# A helical minibinder against a Euzebyales PAS domain

A single phenylalanine sits on a loop beside a sheet of threonines, valines and other small or branched residues. This is the site we examine on a PAS domain-containing protein from Euzebyales, and our binder is a 66-residue miniprotein that lays two helices across it. Every structure and outcome here is a computational prediction, with nothing measured.

The target: MRSPRRGVGPRPLSLHERKMMSGASRPDGGGTAVVIVDRRWKVTHVSPRFTELLGWPPELVSGRSLADLAHPDDQGGFQAALHELDLLGFASLDCRVCHHTGGWWRLAGTMTGHQQLMTLLCEVQPQD

The starting binder: RRELRERLEREYREIRPGFRRAFREKAEARRRAGEISAREAEEIVEEKMRILDEFYAEEIERRAAQ

Folding the sequences together gives this model.
């Protein structure tokens, strides 16, 4: 399908507008999610927005590898993120993940970790 | 469970400063690049910290309800 627009036109939301829409659907179909994973990328916890945006019920994604949901061409980013985290104490991740009903969604964010767990705060949005 | 609540609170307390530093570094790089103002950089960092604070508060309550 061609690159359709989602709802309101291309105008980006201001920081104020995003704060006012906290917890609600954004015009671009995206939002902010939080995910906790272990060092093998197994999901231990997801925010409600993760499920709302990507369609994965928590019981179906818990214990699954976030890397296994990601596009095959984006796997190198997961390896790089672990390396960066070990070197710097934080890392970035930017990948495509599969929606539960199909299609690729961009997941881009920042993670830090302690001990055996990593917490990722990410923007999630549909990708055309 | 009190042990679970205390553990989750402790874990968040330990990672929270690292997130704030990481968000500040990324926002500062954007500010130096002219993409955002200093005020916008601060607002971005505080918004992301608020989201994390809310996530952990909700997760602790969810786990305590089990």
């Amino acid at each position: 399908m061609r690159s359709p627009r989602r709802g309101v036109g291309p105008r980006p939301l201001s920081l104020h507008e995003r704060k006012m829409m906290s917890g609600a659907s954004r015009p671009d179909g995206g939002g902010t999610a939080v995910v906790i994973v272990d060092r093998r990328w197994k999901v231990t916890h997801v925010s409600p927005r993760f499920t709302e945006l990507l369609g994965w019920p928590p019981e179906l994604v818990s214990g699954r590898s976030l890397a296994d949901l990601a596009h095959p061409d984006d796997q190198g980013g997961f390896q790089a993120a672990l390396h960066e985290l070990d070197l710097l104490g934080f890392a970035s991740l930017d990948c495509r993940v599969c929606h539960h009903t199909g299609g690729w969604w961009r997941l881009a964010g920042t993670m830090t970790g302690h001990q055996q767990l990593m917490t990722l705060l990410c923007e999630v949005q549909p990708q055309d | 469970r009190r042990e679970l609540r205390e553990r989750l609170e402790r874990e968040y307390r330990e990672i929270r400063p690292g997130f704030r530093r990481a968000f500040r570094e990324k926002a500062e790089a954007r500010r130096r690049a002219g993409e955002i103002s200093a005020r916008e950089a601060e607002e971005i960092v505080e918004e992301k910290m608020r989201i994390l604070d809310e996530f952990y508060a909700e997760e602790i309550e969810r786990r305590a309800a089990q």

Binder helix 1 runs past the target's Phe90, Thr110, Thr112 and His114, while helix 2 covers its Val34, Ile36, His45 and Leu121. Mutations are always in the binder. Each design is made from the best so far, which we call the reference, and is compared with it.

## The strands beneath the helices

We begin with E59Y. Late in helix 2, Glu59 lies against the target's His45 and hydrogen bonds to it. Predicted affinity is far higher, and this design becomes the reference. Tyr59 gives up the hydrogen bond but rests on both His45 and Ile36 of the target, suggesting that this patch prefers hydrophobic cover to a carboxylate.

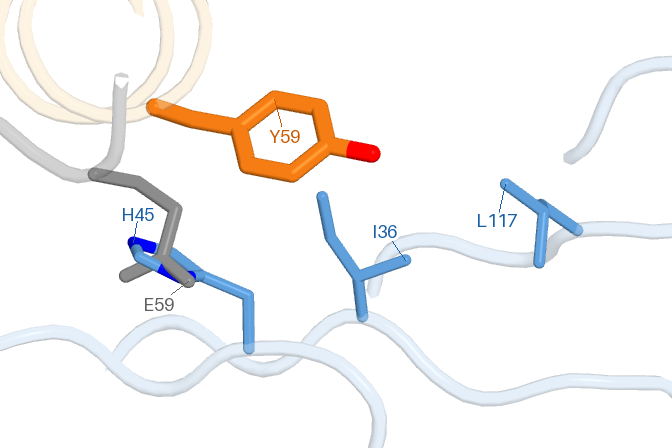
E59Y near the target's Ile36, His45 and Leu117, with the old side chain in gray, the new one in orange and target residues in blue. Each close-up shows one of several predicted models, with close polar atoms joined by dashes; the text goes by what most predictions agree on, which may be fewer bonds.

Next come I15L and K48A. Ile15, in helix 1, touches the target's His114, and Lys48, in helix 2, leans on its Leu121. The design is far inferior by the score and is dropped. The prediction finds no reliable placement for the binder, so we have no new contacts to read and cannot say which mutation is responsible.

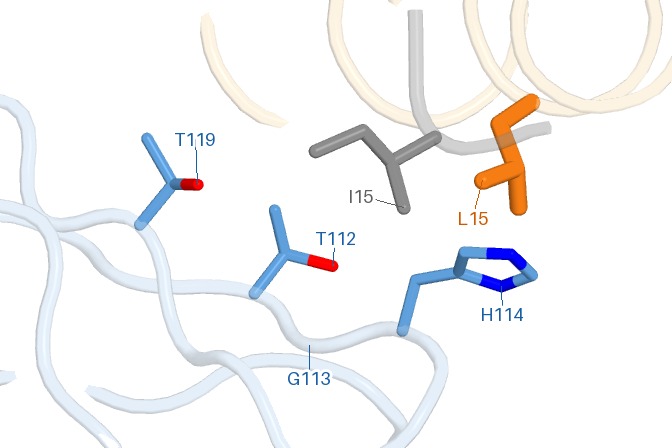
I15L beside the target's Thr112, Gly113, His114 and Thr119.

R39T replaces an arginine early in helix 2 that makes no lasting contact with the target. The mutation is predicted to be neutral, and the reference stands. Thr39 also stays clear, so the interface probably has little to gain or lose.

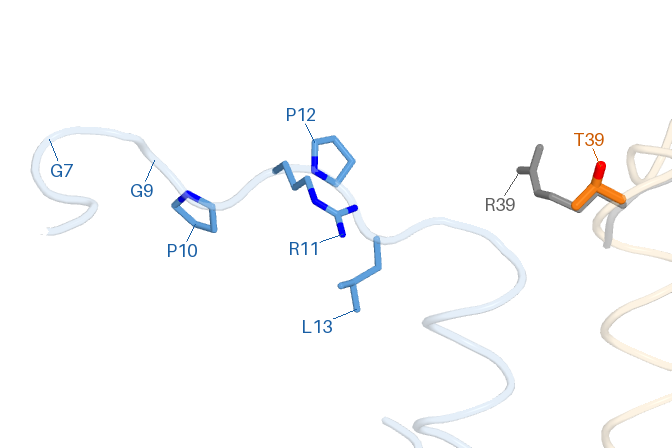
R39T with the target's Pro10, Arg11, Pro12 and Leu13.

Now we pair E11S with R50Y. Glu11, in helix 1, lies against the target's His114, while Arg50, in helix 2, has no steady partner. Predicted affinity hardly moves, and neither mutation is kept. Ser11 still meets His114 and Tyr50 remains free. The binder does shift, taking its Ala22 off the target's Phe90 and its Phe23 off Thr110, apparently at little net cost.

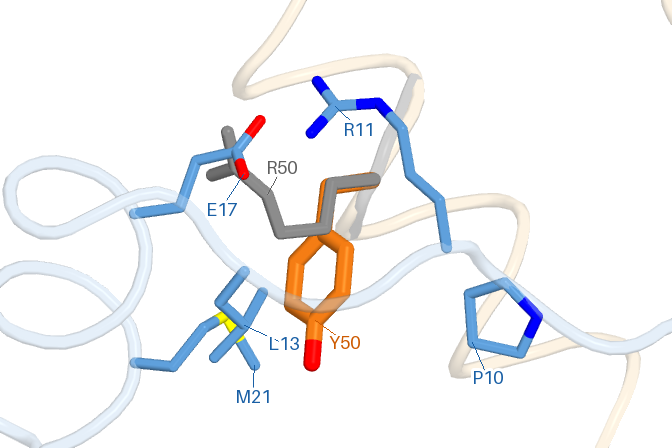
R50Y near the target's Leu13, Glu17 and Met21, with the old binder laid onto the new pose.

R39Y and Y59R change the unengaged Arg39 and the tyrosine covering the target's Ile36 and His45. The modelled interface deteriorates sharply, so we keep the reference. Tyr39 finds no partner, while Arg59 reaches both target residues and even hydrogen bonds to His45. A charge on this partly hydrophobic patch is the likelier culprit, although the pairing prevents a firm verdict.

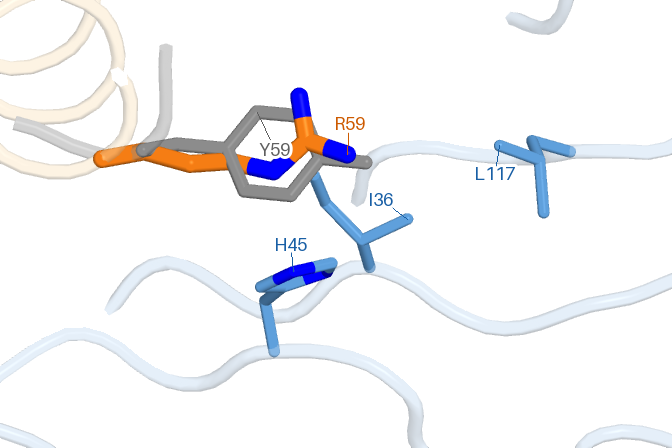
Y59R with the target's Ile36, His45 and Leu117.

E47Y and I51F put two rings into helix 2. Glu47 only grazes the target's Ser22, and Ile51 sits on its Thr32 and Leu121. The pair is predicted to be deleterious and is set aside. Tyr47 reaches the target's Met21 and Phe51 adds Ser22, while helix 1 gains contact with Gly113 and Phe90. However, the binder's Lys48 leaves Leu121 and its Tyr56 leaves the target's Ile36. The added bulk may unseat helix 2 from the sheet.

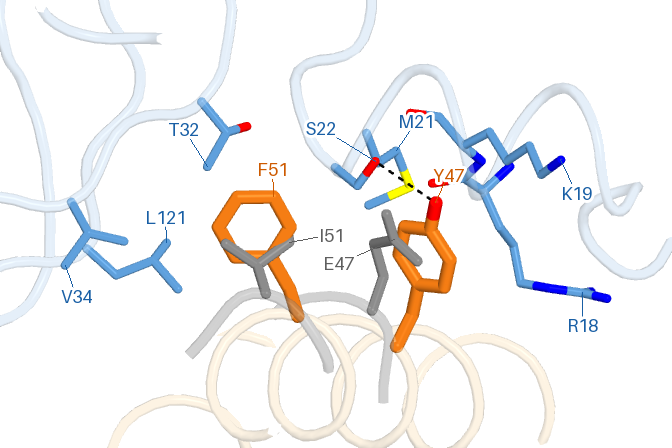
E47Y and I51F among the target's Met21, Ser22, Thr32, Val34 and Leu121.

## The binder's connecting loop

I36L and R39N alter the binder's own Ile36, in the loop between its helices, and nearby Arg39. Neither has a regular contact with the target. By the score the design is level with the reference, which stays. The new side chains are equally unengaged, which probably explains the indifference.

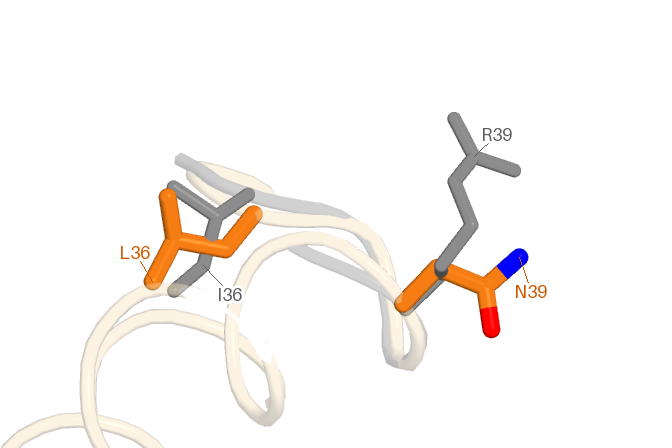
I36L and R39N, with the old binder laid onto the new pose and no target residue close enough to draw.

## From Phe90 to His114

Along helix 1 we try E11Q with G18V. Glu11 rests on the target's His114, and Gly18 just brushes its Thr112. The modelled interface improves, and both mutations enter the reference. Gln11 keeps the histidine contact and Val18 now meets the target's Phe90, although the binder's Tyr56 slips off the target's Ile36. Giving that phenylalanine a hydrophobic neighbour is a plausible gain, but removing the charge at position 11 could also contribute.

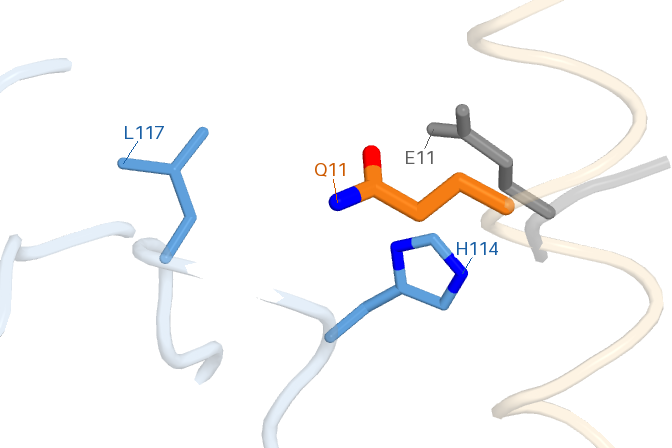
E11Q beside the target's His114 and Leu117.

The next design combines I15N and A22V. In this reference, Ile15 lies on the target's Thr112, and Ala22 is only just within reach of its Phe90 and Thr110. Predicted affinity is about the same, and we keep neither. Val22 settles against both its neighbours, whereas Asn15 merely skims the target from Thr112 to His114, and the binder's Glu14 loses its packing on His114. A gain and a loss may be cancelling.

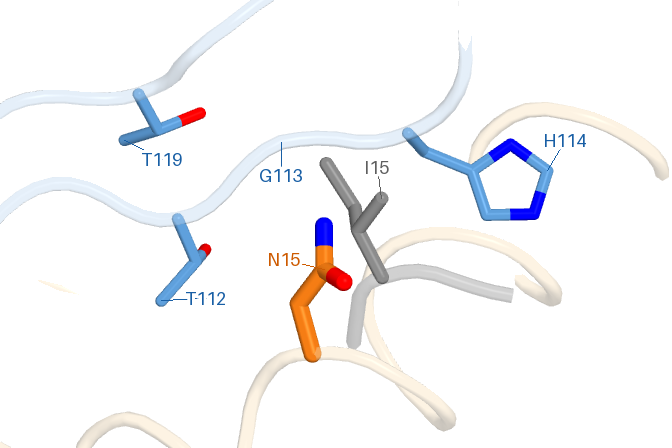
I15N with the target's Thr112, Gly113, His114 and Thr119.

A22L and L52E change that same alanine and a helix 2 leucine that sits on the target's Val34 and Leu121. Predicted affinity is far lower, and the design is discarded. No dependable binding arrangement emerges. Burying a glutamate against hydrophobic side chains should be costly, though Leu22 might also be too large for its place.

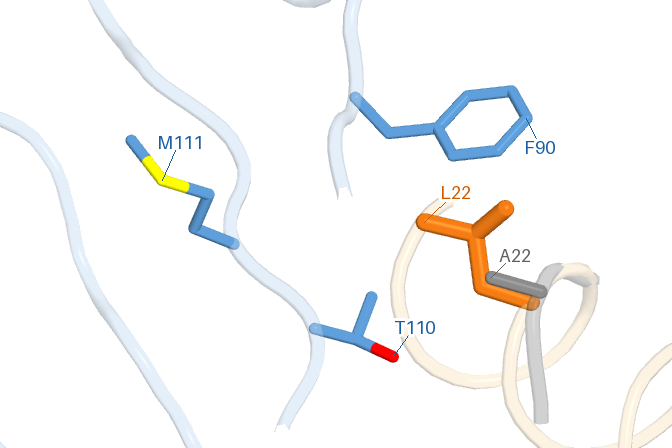
A22L near the target's Phe90, Thr110 and Met111, with the variant laid onto the earlier design's pose.

Here is I15N alone, again replacing the isoleucine on the target's Thr112. It is inferior by the score, and the reference holds. Asn15 hydrogen bonds to Thr112, but the binder's Glu14 again stops packing on His114. In this setting the polar bond seems not to repay the lost packing, which also suggests that Val22 was compensating earlier.

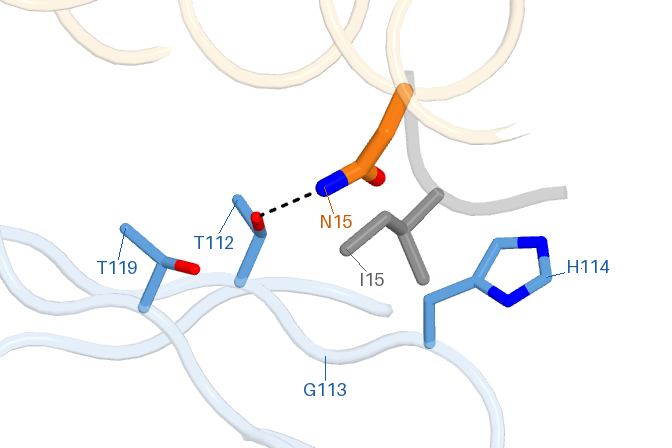
I15N on its own, facing the target's Thr112, Gly113, His114 and Thr119.

E14Q removes the charge from a helix 1 glutamate that rests on the target's His114 and hydrogen bonds to it. The modelled interface is essentially unchanged, so Glu14 stays. Gln14 keeps the bond without the packing, implying that the charge is dispensable here.

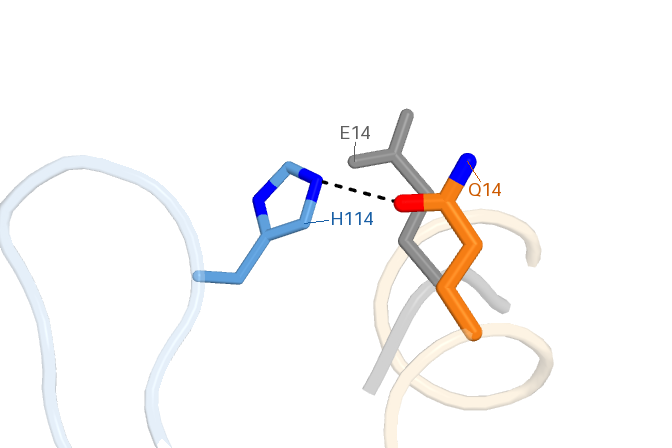
E14Q beside the target's His114.

## Around Ile36 and Leu117 of the target

Y59L exchanges the ring over the target's Ile36 and His45 for an aliphatic side chain. It is predicted to be neutral, and Tyr59 remains. Leu59 holds only His45, while the binder's Phe55 loses that histidine and its Gln11 and Glu14 lose contacts with His114. The contacts do not explain the tie. Still, with tyrosine and leucine ahead of the designs carrying glutamate or arginine, position 59 seems to want an uncharged, hydrophobic side chain.

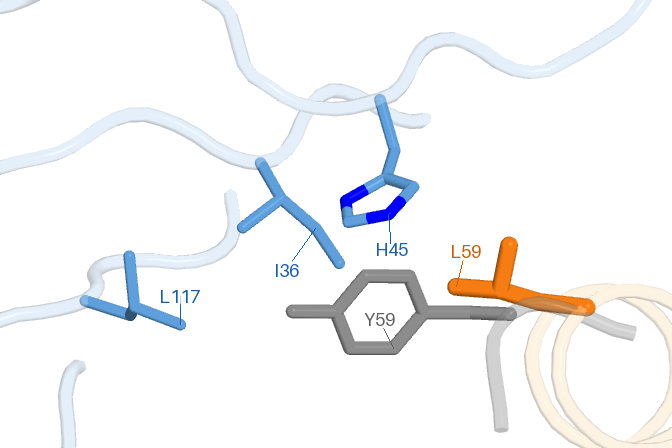
Y59L with the target's Ile36, His45 and Leu117.

Now Y12V joins I15N. Tyr12, in helix 1, has no persistent contact, and Ile15 lies on the target's Thr112. The combination is predicted to be beneficial and becomes the reference. Val12 and Gln11 both meet the target's Leu117, and Asn15 hydrogen bonds to that leucine's backbone while resting on Thr112. The binder's Ala22 gains Thr110 and its Lys48 forms a salt bridge with Glu123, though Glu14 comes off His114.

Since I15N alone lowered predicted affinity, Y12V makes the difference in this pair. Perhaps the smaller valine lets helix 1 approach Leu117 and brings the asparagine to a better partner. We have no design with Y12V alone.

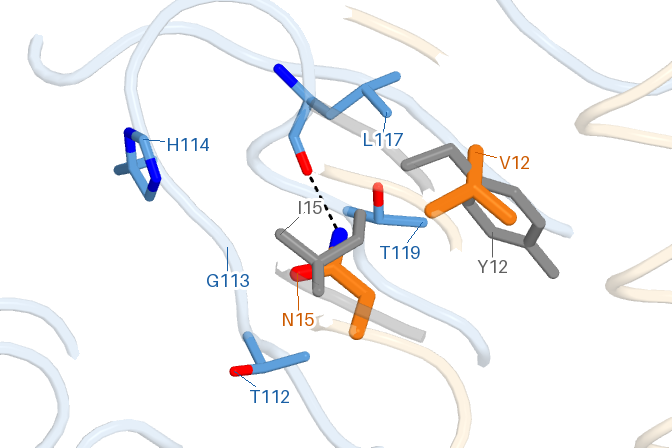
Y12V and I15N near the target's Thr112, His114, Leu117 and Thr119.

## Across the face of the sheet

K26R and R39Q replace a helix 1 lysine that hydrogen bonds to the target's Thr110, along with the free Arg39. The score does not separate this design from the reference, which we retain. Arg26 only brushes the target's Gly109 and Thr110, and Gln39 finds no partner. The lysine's bond apparently contributes little.

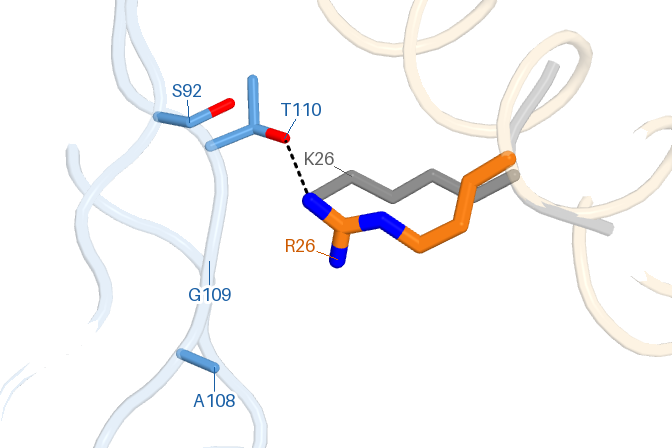
K26R with the target's Ser92, Ala108, Gly109 and Thr110.

K26Q changes that lysine again, now with F55T. Phe55, in helix 2, spreads over the target's strands from Val34 to Ile36 and from His45 to Ser47. Predicted affinity stays about level, and neither mutation is adopted. Gln26 preserves the Thr110 bond, but Thr55 retains only Val34 and Ser47, and Ala22 leaves Thr110. Rearrangement may compensate: the binder's Tyr56 regains the target's Ile36, and its Arg62 trades His45 for a hydrogen bond to the backbone of Thr44.

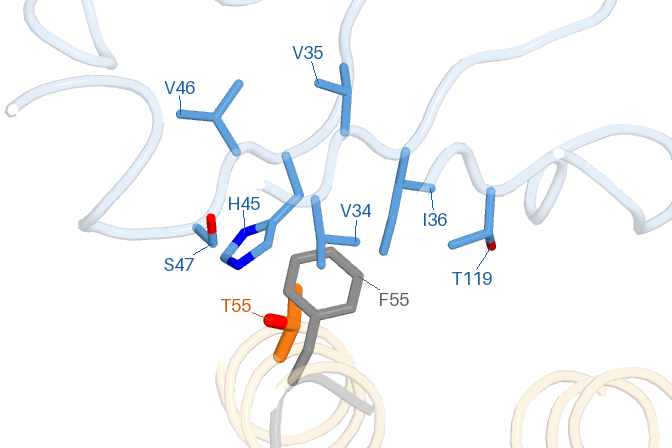
F55T over the target's Val34, Val35, Ile36, His45, Val46 and Ser47.

Q11W replaces a glutamine that lies against the target's Leu117 and hydrogen bonds to its backbone. The mutation is predicted to be neutral, so Gln11 stays. Trp11 touches the target's Ile36, His114 and Leu117 and bonds to the His114 backbone, and Glu14 returns to that histidine. Meanwhile Asn15 loses its backbone bond, Ala22 its Thr110 contact and Lys48 its salt bridge. The large ring appears to cost about as much as it brings.

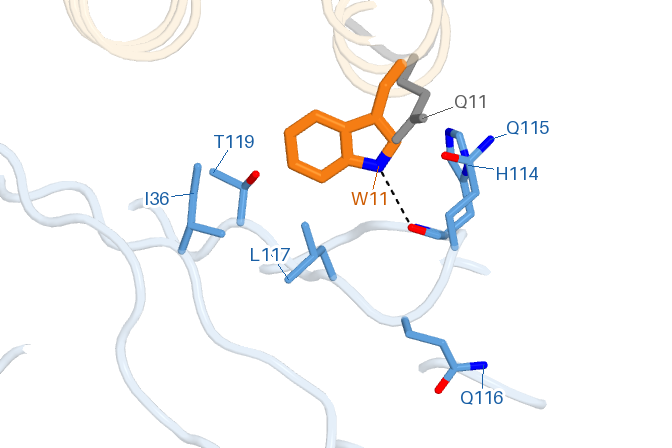
Q11W among the target's Ile36, His114, Gln116, Leu117 and Thr119.

## The connecting loop and the target's N-terminus

E35A trims a glutamate in the binder's loop that has no stable target contact. The modelled interface neither improves nor deteriorates, and the reference is unchanged. Ala35 is likewise out of contact, as we would expect for a position outside the interface.

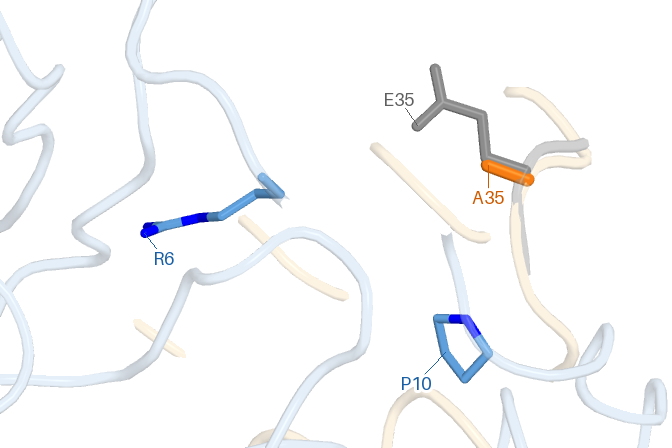
E35A with the target's Arg6 and Pro10.

E35V and I36F change that glutamate and the binder's equally unengaged Ile36. Predicted affinity is much the same, and we keep neither. Val35 stays free, Phe36 just grazes the target's Arg18, and the binder's Lys48 loses its salt bridge to Glu123. Neither the glancing contact nor the bridge seems decisive.

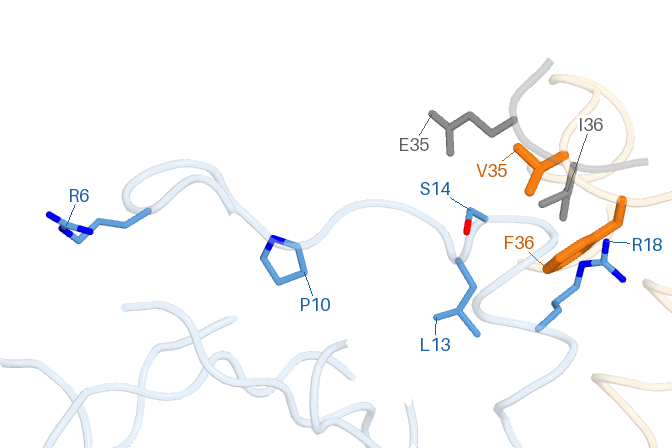
E35V and I36F near the target's Pro10, Leu13, Ser14 and Arg18.

## The whole interface

The best design carries E11Q, Y12V, I15N, G18V and E59Y. It is far superior to the starting binder by the score, and its interface is predicted with confidence.

Its sequence: RRELRERLERQVRENRPVFRRAFREKAEARRRAGEISAREAEEIVEEKMRILDEFYAEYIERRAAQ

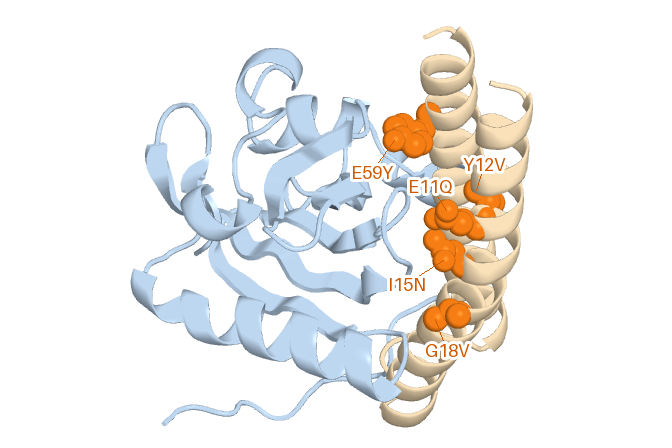
The final complex, with the target in pale blue, the binder in pale orange and the side chains that differ from the start as orange spheres.

The predictions favor hydrophobic cover along the sheet and at its edges. The clearest preference is at binder position 59, where tyrosine or leucine suits the patch around the target's His45. On helix 1, they favor valine at 12 against the target's Leu117, and valine at 18 against Phe90 in company with Gln11. Asparagine at 15, bonded to the Leu117 backbone, is favored alongside Val12 but not on its own.

Between these edges, the binder's Phe19 covers the target's threonines, Phe23, Lys48 and Leu52 gather on Leu121, Ile51 sits on Thr32, and Tyr56 hydrogen bonds to Thr119. None of these was changed alone, so their individual worth is uncertain. Positions 11, 14, 26 and even 55 tolerate the alternatives tried, and changes at 35, 36 and 39 show no predicted benefit.

The predictions argue against a charge at 59 and, from paired mutations only, against glutamate at 52, rings at both 47 and 51, and I15L with K48A. Overall they favor well-fitted, uncharged side chains on the target's hydrophobic patches over extra bulk or an extra hydrogen bond.